# Antibody Fv substitutions against a Chloroflexota DUF1801 domain-containing protein

Target, a DUF1801 domain-containing protein from Chloroflexota: MTEARLEATFQALRELLVPFVSQLELEADDAAEYSLDTPHIQSNRKRLFFGAVRQASRYVSYHLMPVYTDPDLLDGISPQLRKRMQGKSCFNLREPDRELIDELRELTASAFERYREKGYLEPRPLT

Starting Fv (chains H: and L:, each numbered sequentially; target residues carry no prefix): VH: QVQLQQSRAELARPGASVKMSCKASGYTFTDYNMQWVKQRPGQALEWIGYINPSDGTSKNNQKFKDKATLTADKSSSTAYMQLSSLTSDDSAVYYCARFLFASSYWGQGTTLTVSS VL: DIVLTQSPAILSVTPGDSVSLSCRASQSSYVLTHWYQQRSHESPRLLITYNSKLQSGIPSRFSGNGSGTDFTLNINSVETEDFGMYFCQQRRNNAITFGGGTKLEIK

Co-folded model of the target and the binder:
């Protein structure tokens, strides 16, 4: 029962990232991880991370890097979603709570837009 | 069942302050932000701001930064909005709402009339 | 802040007509639009979330679509209980914005 619930949670959270894959770089897509980077190359020569969903043994973790770089994106999230945070950019869920999934959907869209506004959806300019 | 019961209509003079309430029931009050919305007769809805009843933090739309003060009392499951320095532009219906994008619960509204 | 412009401001129709209500955002960006109905003397009621997701208990004659800056609420075969105000809503940069509204009225 818990394994099936975690799988449903993984799929529900994965679906929040799928709409953005055409503008991002797919880094992992398997039963335990779905991960997207931006095309933006950082000073350390690695692509800037956007977000991921990762299966853990007792929960599913949902990662959104933009909320780490721009914590004001977290203003106005529900106390219920806030309680699920671990660290500065990760949300842990054990079940596909419809209200939390819907709230994360909106947050993901806002996070993506913030990266777009900062120019992170484009490779570094040639010039 | 989720219910948001707002305080009764208010009549006030220009320059005064009023404090209206929104009593929540049917859910864990501290698990959700409470939103406040203004609507003048025949006009659009305007978002005022929210209060986080778990920690007392709030944020207002910039338009209402100096107009509205949002608070909450955990022990009574009640959110409050105080409007200050009233003018005729403040005459409106004011709603409290608990809305996440998949669900929406609204109070019945509190009518404020500001007249000289 | 995003400005949401709804058009038309007033839409006069006969029951049975099909209509489309427009919501246009001032900025070209990826955003999610929600739609509310407000009948006379009532609080708003959520109809559509995330551009197109119909809420439980809302009749299937309502639908939503759109992307970019242009979003639409459709009502197929308007019924008498559908008359009232319709508002779009978006959240962006931690601000909630409502459109100016469209009044759907009987012709």
């Amino acid at each position: 029962m818990t394994e099936a619930r975690l799988e449903a949670t993984f799929q529900a959270l994965r679906e929040l990232l799928v709409p953005f894959v055409s503008q991002l770089e797919l880094e992992a897509d398997d039963a335990a991880e779905y991960s997207l980077d931006t095309p933006h190359i950082q000073s350390n020569r690695k692509r800037l991370f956007f977000g991921a969903v990762r299966q853990a043994s007792r929960y599913v973790s949902y990662h959104l890097m933009p909320v780490y770089t721009d914590p004001d994106l977290l203003d106005g999230i529900s106390p219920q979603l806030r309680k699920r945070m671990q660290g500065k950019s990760c949300f842990n869920l054990r079940e596909p709570d419809r209200e939390l999934i819907d709230e994360l959907r909106e947050l993901t869209a806002s996070a993506f837009e913030r990266y777009r506004e900062k120019g992170y959806l484009e490779p570094r300019p040639l010039t | 069942q989720v219910q948001l019961q707002q305080s009764r209509a208010e009549l006030a003079r220009p320059g005064a302050s009023v404090k209206m309430s929104c009593k929540a029931s049917g859910y864990t009050f501290t698990d959700y932000n409470m939103q406040w919305v203004k609507q003048r007769p025949g006009q659009a809805l305007e978002w005022i701001g929210y209060i986080n009843p778990s920690d007392g933090t709030s944020k207002n739309n910039q338009k209402f930064k100096d107009k509205a003060t949002l608070t909450a009392d955990k022990s009574s499951s009640t959110a409050y909005m105080q409007l200050s320095s009233l003018t005729s532009d403040d005459s409106a219906v004011y709603y409290c709402a608990r809305f996440l994008f998949a669900s929406s619960y609204w109070g019945q509204g509190t009518t404020l009339t500001v007249s000289s | 802040d995003i400005v949401l412009t709804q058009s038309p401001a007033i839409l006069s129709v006969t029951p049975g007509d099909s209509v489309s209500l427009s919501c246009r955002a001032s900025q070209s960006s990826y955003v999610l639009t929600h739609w509310y109905q407000q009948r006379s003397h009532e609080s708003p009621r959520l109809l559509i979330t995330y551009n197109s997701k119909l809420q439980s208990g809302i009749p299937s004659r309502f639908s939503g679509n759109g992307s970019g800056t242009d979003f639409t609420l459709n009502i197929n075969s308007v019924e008498t209980e559908d008359f009232g105000m319709y508002f779009c809503q978006q959240r962006r940069n931690n601000a909630i914005t409502f459109g100016g509204g469209t009044k759907l009225e009987i012709k």

All structures and binding effects described here were predicted by computation, and none was measured.

## Trial 1

L:S29->I, in CDR-L1, left the modelled interaction essentially unchanged. Serine had rested against E113, whereas isoleucine found no lasting partner, suggesting that this contact mattered little. The starting design remained the template.

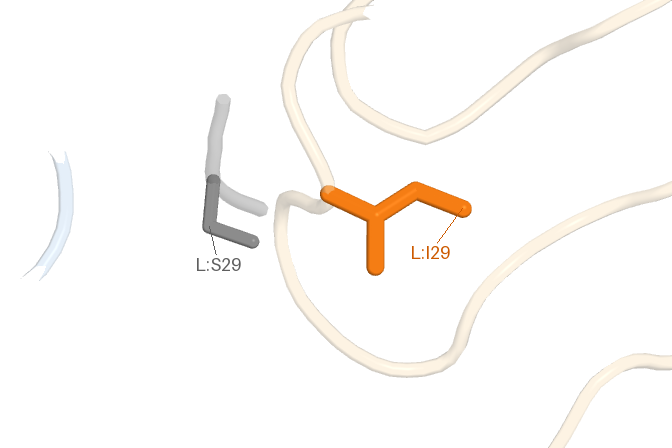
L:S29->I with the old binder laid onto the new pose, old side chain gray and new orange; target residues, blue in close-ups, are too distant to appear. In every panel, a dashed line is a polar contact in that particular model; the description keeps to bonds found in a majority of the models.

## Trial 2

L:N94->G, in CDR-L3, made the modelled interaction much stronger. Asparagine had hydrogen-bonded to the D72 backbone and leaned on D75. Glycine instead made a main-chain hydrogen bond with the D75 backbone, while L:R91 gained a salt bridge to E106. Its flexibility may have let the two loops fit together better. This became the template.

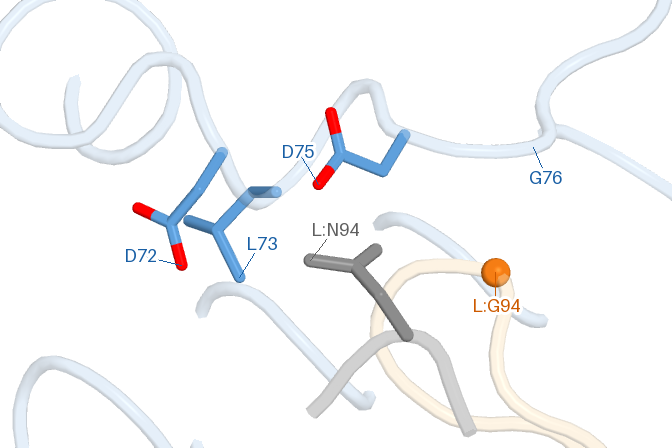
L:N94->G beside D72, L73, D75 and G76.

## Trial 3

H:L100->A and H:A102->S in CDR-H3, together with L:Y30->V in CDR-L1, made no appreciable difference to the modelled interaction. Alanine gave up most of leucine's packing on E99 and E103, and valine lost tyrosine's contacts with F20, Q23 and F112. New hydrogen bonds from H:S102 to E99 may have compensated. The template stayed.

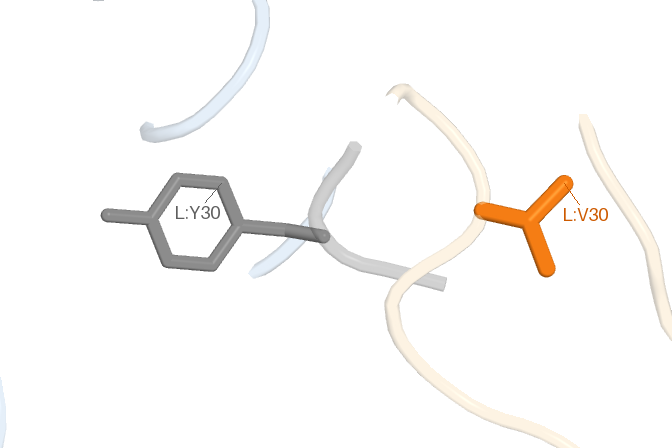
L:Y30->V with the old binder laid onto the new pose and no target residue near enough to draw.

## Trial 4

With H:D31->N in CDR-H1 and L:Y50->N in CDR-L2, the modelled interaction held level. H:N31 kept the backbone bond to Q80 and replaced the K83 salt bridge with a hydrogen bond. L:N50 only grazed D102, which tyrosine had both packed against and hydrogen-bonded. Neither substitution was kept.

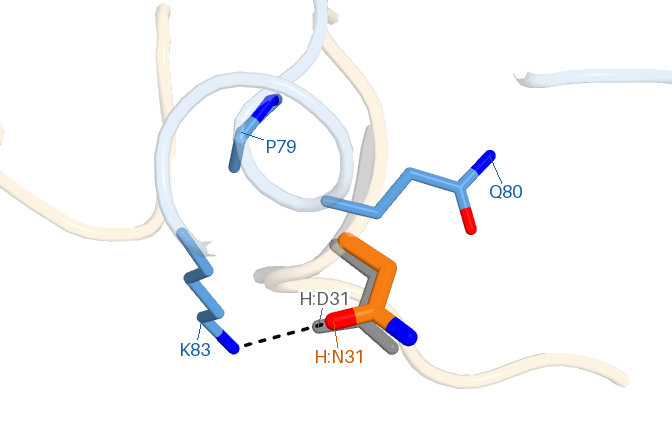
H:D31->N near P79, Q80 and K83.

## Trial 5

L:G94->A weakened the modelled interaction. Alanine lay against D75 without glycine's backbone hydrogen bond, and the salt bridge from L:R91 to E106 disappeared. The added methyl group probably shifted how CDR-L3 sat on the target, and glycine was retained.

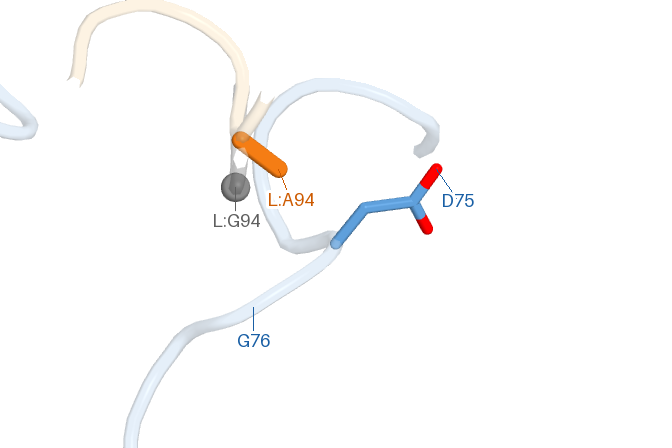
L:G94->A beside D75 and G76.

## Trial 6

The modelled interaction grew weaker with H:L100->F. Leucine had spanned E99 and E103, but phenylalanine met only E103. A branched aliphatic side chain may fit along these glutamates better than a rigid ring, although alanine had been tolerated in combination. Leucine stayed.

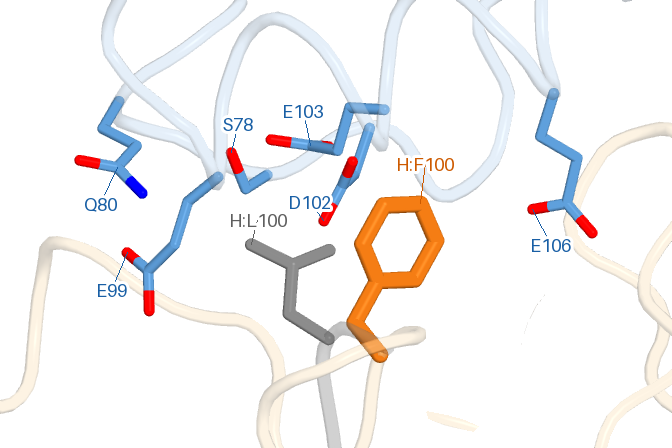
H:L100->F among target residues including E99, D102, E103 and E106.

## Trial 7

Pairing L:S29->I with L:R91->K in CDR-L3 strengthened the modelled interaction. Lysine preserved arginine's hydrogen bond to the G76 backbone but lost the E106 salt bridge. Isoleucine hardly reached E113, while L:S28 gained a hydrogen bond to it and L:Y30 and L:L32 settled against A109.

The neutral result of L:S29->I on the earlier template hinted at a role for lysine, but these mixed contact changes did not clearly explain the gain. Both substitutions entered the template.

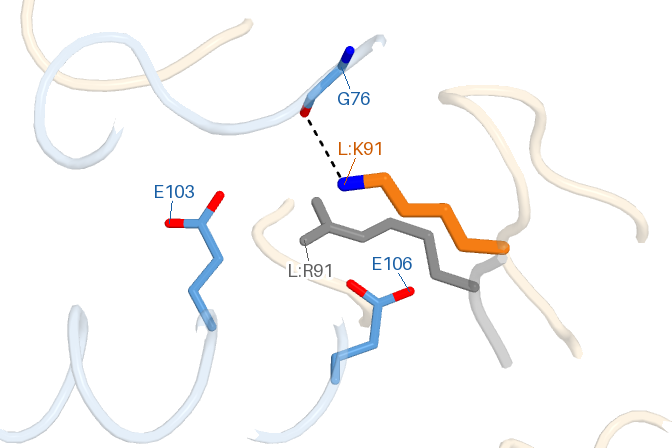
L:R91->K near G76, E103 and E106.

## Trial 8

H:S54->Y, in CDR-H2, gave a weaker modelled interaction. Tyrosine kept serine's contact with P79 and extended to K83, so the contacts offered no obvious reason for the decline. The template kept serine.

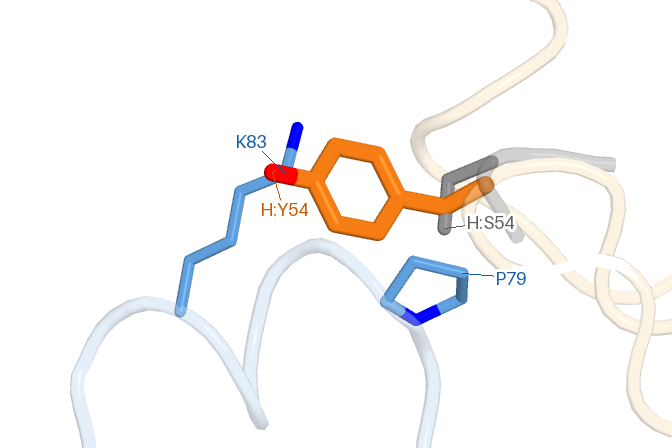
H:S54->Y beside P79 and K83.

## Trial 9

Combining H:R98->Y in CDR-H3 with L:Y30->D and L:K91->Q left the modelled interaction far weaker. The salt bridge from H:R98 to E99 vanished, and glutamine lost lysine's bond to G76. L:D30 put a negative charge near E113, where tyrosine had packed against F20, A109 and E113.

Removing two positive charges and adding a negative one probably suited this acidic surface poorly, though their individual effects were not separated. The set was dropped.

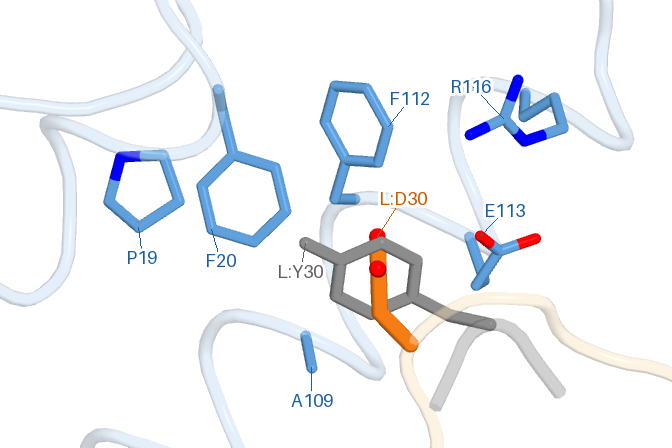
L:Y30->D near target residues including F20, A109 and E113.

## Trial 10

H:N33->W in CDR-H1, H:Y50->Q in CDR-H2 and L:R92->H in CDR-L3 together weakened the modelled interaction sharply. The variant could not be placed reliably, so its contacts were unknown. In the template, H:N33 had hydrogen-bonded to the G76 and I77 backbone, H:Y50 had bonded to and covered G76, and L:R92 had paired with E117. Bulky tryptophan may have crowded the target loop, but any of the three could have contributed. None was kept.

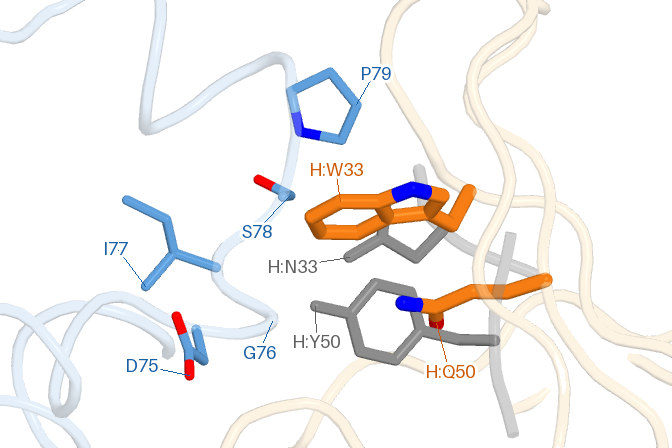
H:N33->W and H:Y50->Q by the target stretch from D75 to P79.

## Trial 11

A stronger modelled interaction followed H:F99->I and H:F101->S in CDR-H3, made with L:N51->A in CDR-L2. H:S101 retained phenylalanine's packing on D102 and E106 and added a hydrogen bond to E106, as a hydroxyl readily can with a carboxylate. L:Y30 and L:Y50 gained hydrogen bonds to E113 and D102 respectively, although L:R92 lost its E117 salt bridge.

Positions H:99 and L:51 had no persistent target contact before or after, but could have shaped their loops, so serine could not take sole credit. All three joined the template.

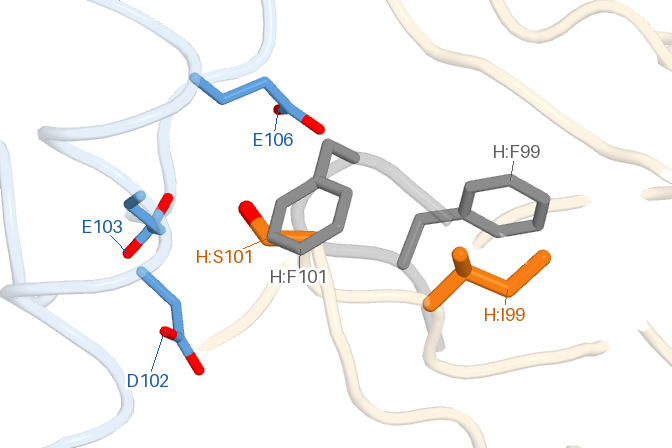
H:F101->S and H:F99->I, shown with D102, E103 and E106.

## Trial 12

H:Y50->Q, with L:Y30->I and L:L32->Q in CDR-L1, made the modelled interaction much weaker. H:Q50 bonded to the D75 backbone, abandoning tyrosine's hold on G76. Isoleucine still packed on F20 and A109 but could not hydrogen-bond to E113, and L:Q32 touched E106 and A109 where leucine had touched R105 and E106.

The backbone bond between L:G94 and D75 also went, as did the salt bridge that L:K91 made with E106 in this template. The damage seemed spread across the interface, and the template stood.

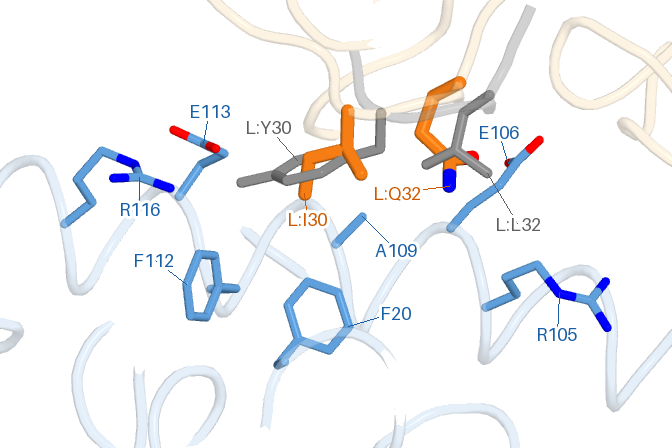
L:Y30->I and L:L32->Q near target residues including F20, R105, E106, A109 and E113.

## Trial 13

Reverting three positions with H:S101->F, L:K91->R and L:G94->N weakened the modelled interaction greatly. Phenylalanine packed on E103 and E106 without serine's hydrogen bond, and arginine lacked lysine's salt bridge to E106. Asparagine still bonded to the D75 backbone, but the main-chain pairing was gone. The result agreed with the earlier gains without ranking the three positions, and the reversions were discarded.

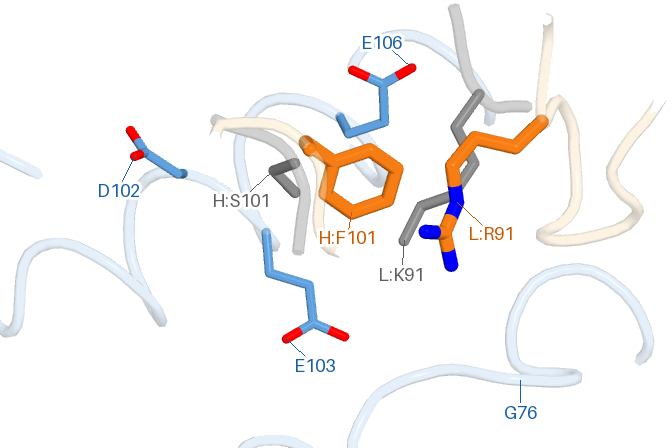
H:S101->F and L:K91->R with G76, D102, E103 and E106.

## Trial 14

After L:G94->K, the modelled interaction was about as strong as before. Lysine packed on D75 and lost the backbone bond, but L:K91 gained a hydrogen bond to G76, and L:R92 and L:N93 reached S110. These contacts, and perhaps a positive charge near D75, may have offset the loss. A side chain could therefore be accommodated here, though the template kept glycine.

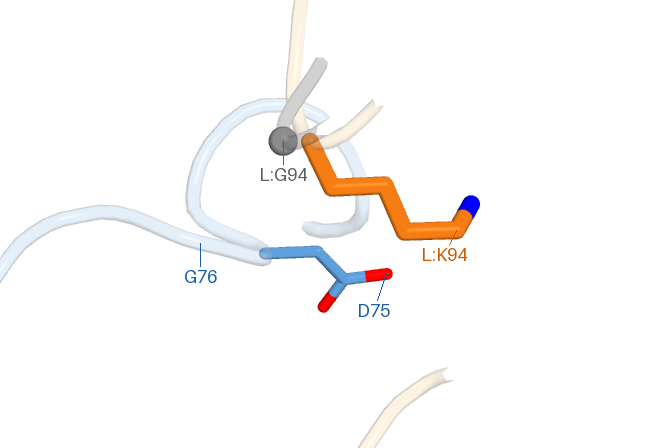
L:G94->K beside D75 and G76.

## Trial 15

The modelled interaction became far weaker with H:D31->E and H:Y32->P in CDR-H1 plus L:G94->D. No trustworthy binding geometry emerged. Previously H:D31 had engaged Q80 and K83, H:Y32 had packed on Q80 and hydrogen-bonded to E99, and L:G94 had paired with the D75 backbone. Proline may have distorted CDR-H1, and the new aspartate may have repelled D75, but neither was tested alone. The template was retained.

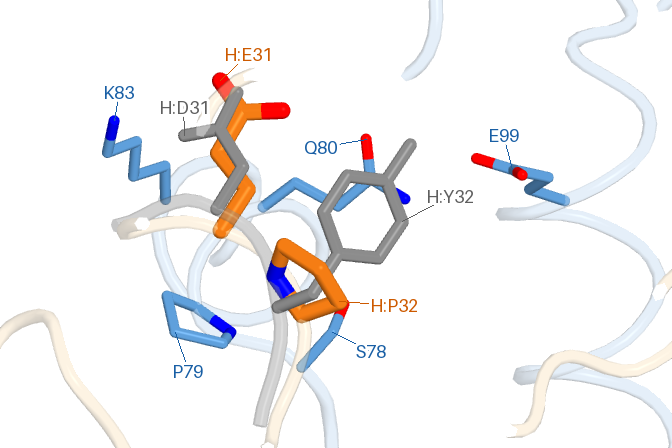
H:D31->E and H:Y32->P, with the variant laid onto the earlier design's pose near Q80, K83 and E99.

## Trial 16

H:S54->Y together with H:S101->A produced no clear change in the modelled interaction. Tyrosine again reached P79 and K83. Alanine kept only serine's contact with D102, and L:K91 lost its salt bridge to E106. The contacts did not explain why this was tolerated when H:S54->Y alone had been unfavorable, but the H:S101 hydroxyl appeared dispensable in this setting. The template stayed.

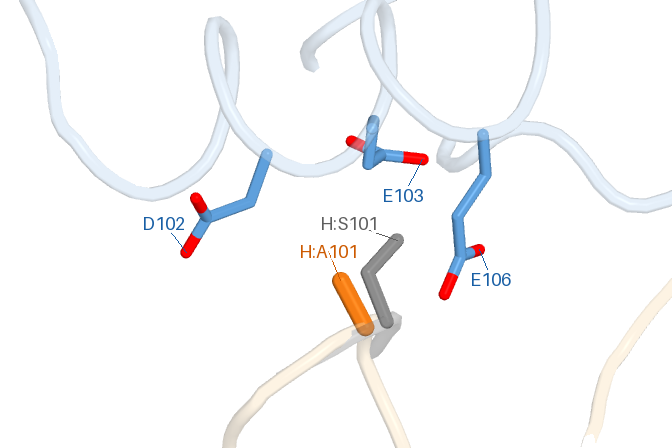
H:S101->A near D102, E103 and E106.

## The final design and what the target favors

The best design was the template from trial 11, carrying H:F99->I, H:F101->S, L:S29->I, L:N51->A, L:R91->K and L:N94->G. Its modelled interaction was much stronger than that of the starting Fv, with a confidently predicted interface.

Final sequence: VH: QVQLQQSRAELARPGASVKMSCKASGYTFTDYNMQWVKQRPGQALEWIGYINPSDGTSKNNQKFKDKATLTADKSSSTAYMQLSSLTSDDSAVYYCARILSASSYWGQGTTLTVSS VL: DIVLTQSPAILSVTPGDSVSLSCRASQSIYVLTHWYQQRSHESPRLLITYASKLQSGIPSRFSGNGSGTDFTLNINSVETEDFGMYFCQQKRNGAITFGGGTKLEIK

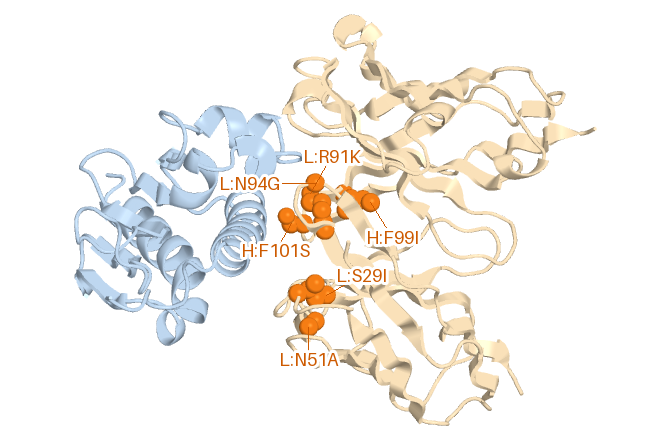
The final complex, with the target pale blue, the binder pale orange and side chains that differ from the start as orange spheres.

The predictions favored close backbone recognition of the target loop from D75 to I77. Glycine at L:94 gave the clearest single gain, with lysine a comparable alternative. H:N33 and H:Y50 hydrogen-bonded to this loop and H:K59 paired with D75, while H:D31, H:Y32 and a small H:S54 met the adjoining P79, Q80 and K83.

Along the acidic helix, the predictions favored positive charges at H:R98 and L:K91, facing E99 and E106, leucine at H:100, and a small residue such as serine at H:101. L:Y30 combined packing on F20 and A109 with a hydrogen bond to E113, and L:Y50 bonded to D102, although each tyrosine was replaceable in one combination.

The models argued against alanine or asparagine at L:94, phenylalanine at H:100 and tyrosine alone at H:54. With less certainty, because these came in groups, they also disfavored acidic residues facing D75 or E113, loss of the positive charges, proline at H:32, and replacement of H:N33 or H:Y50.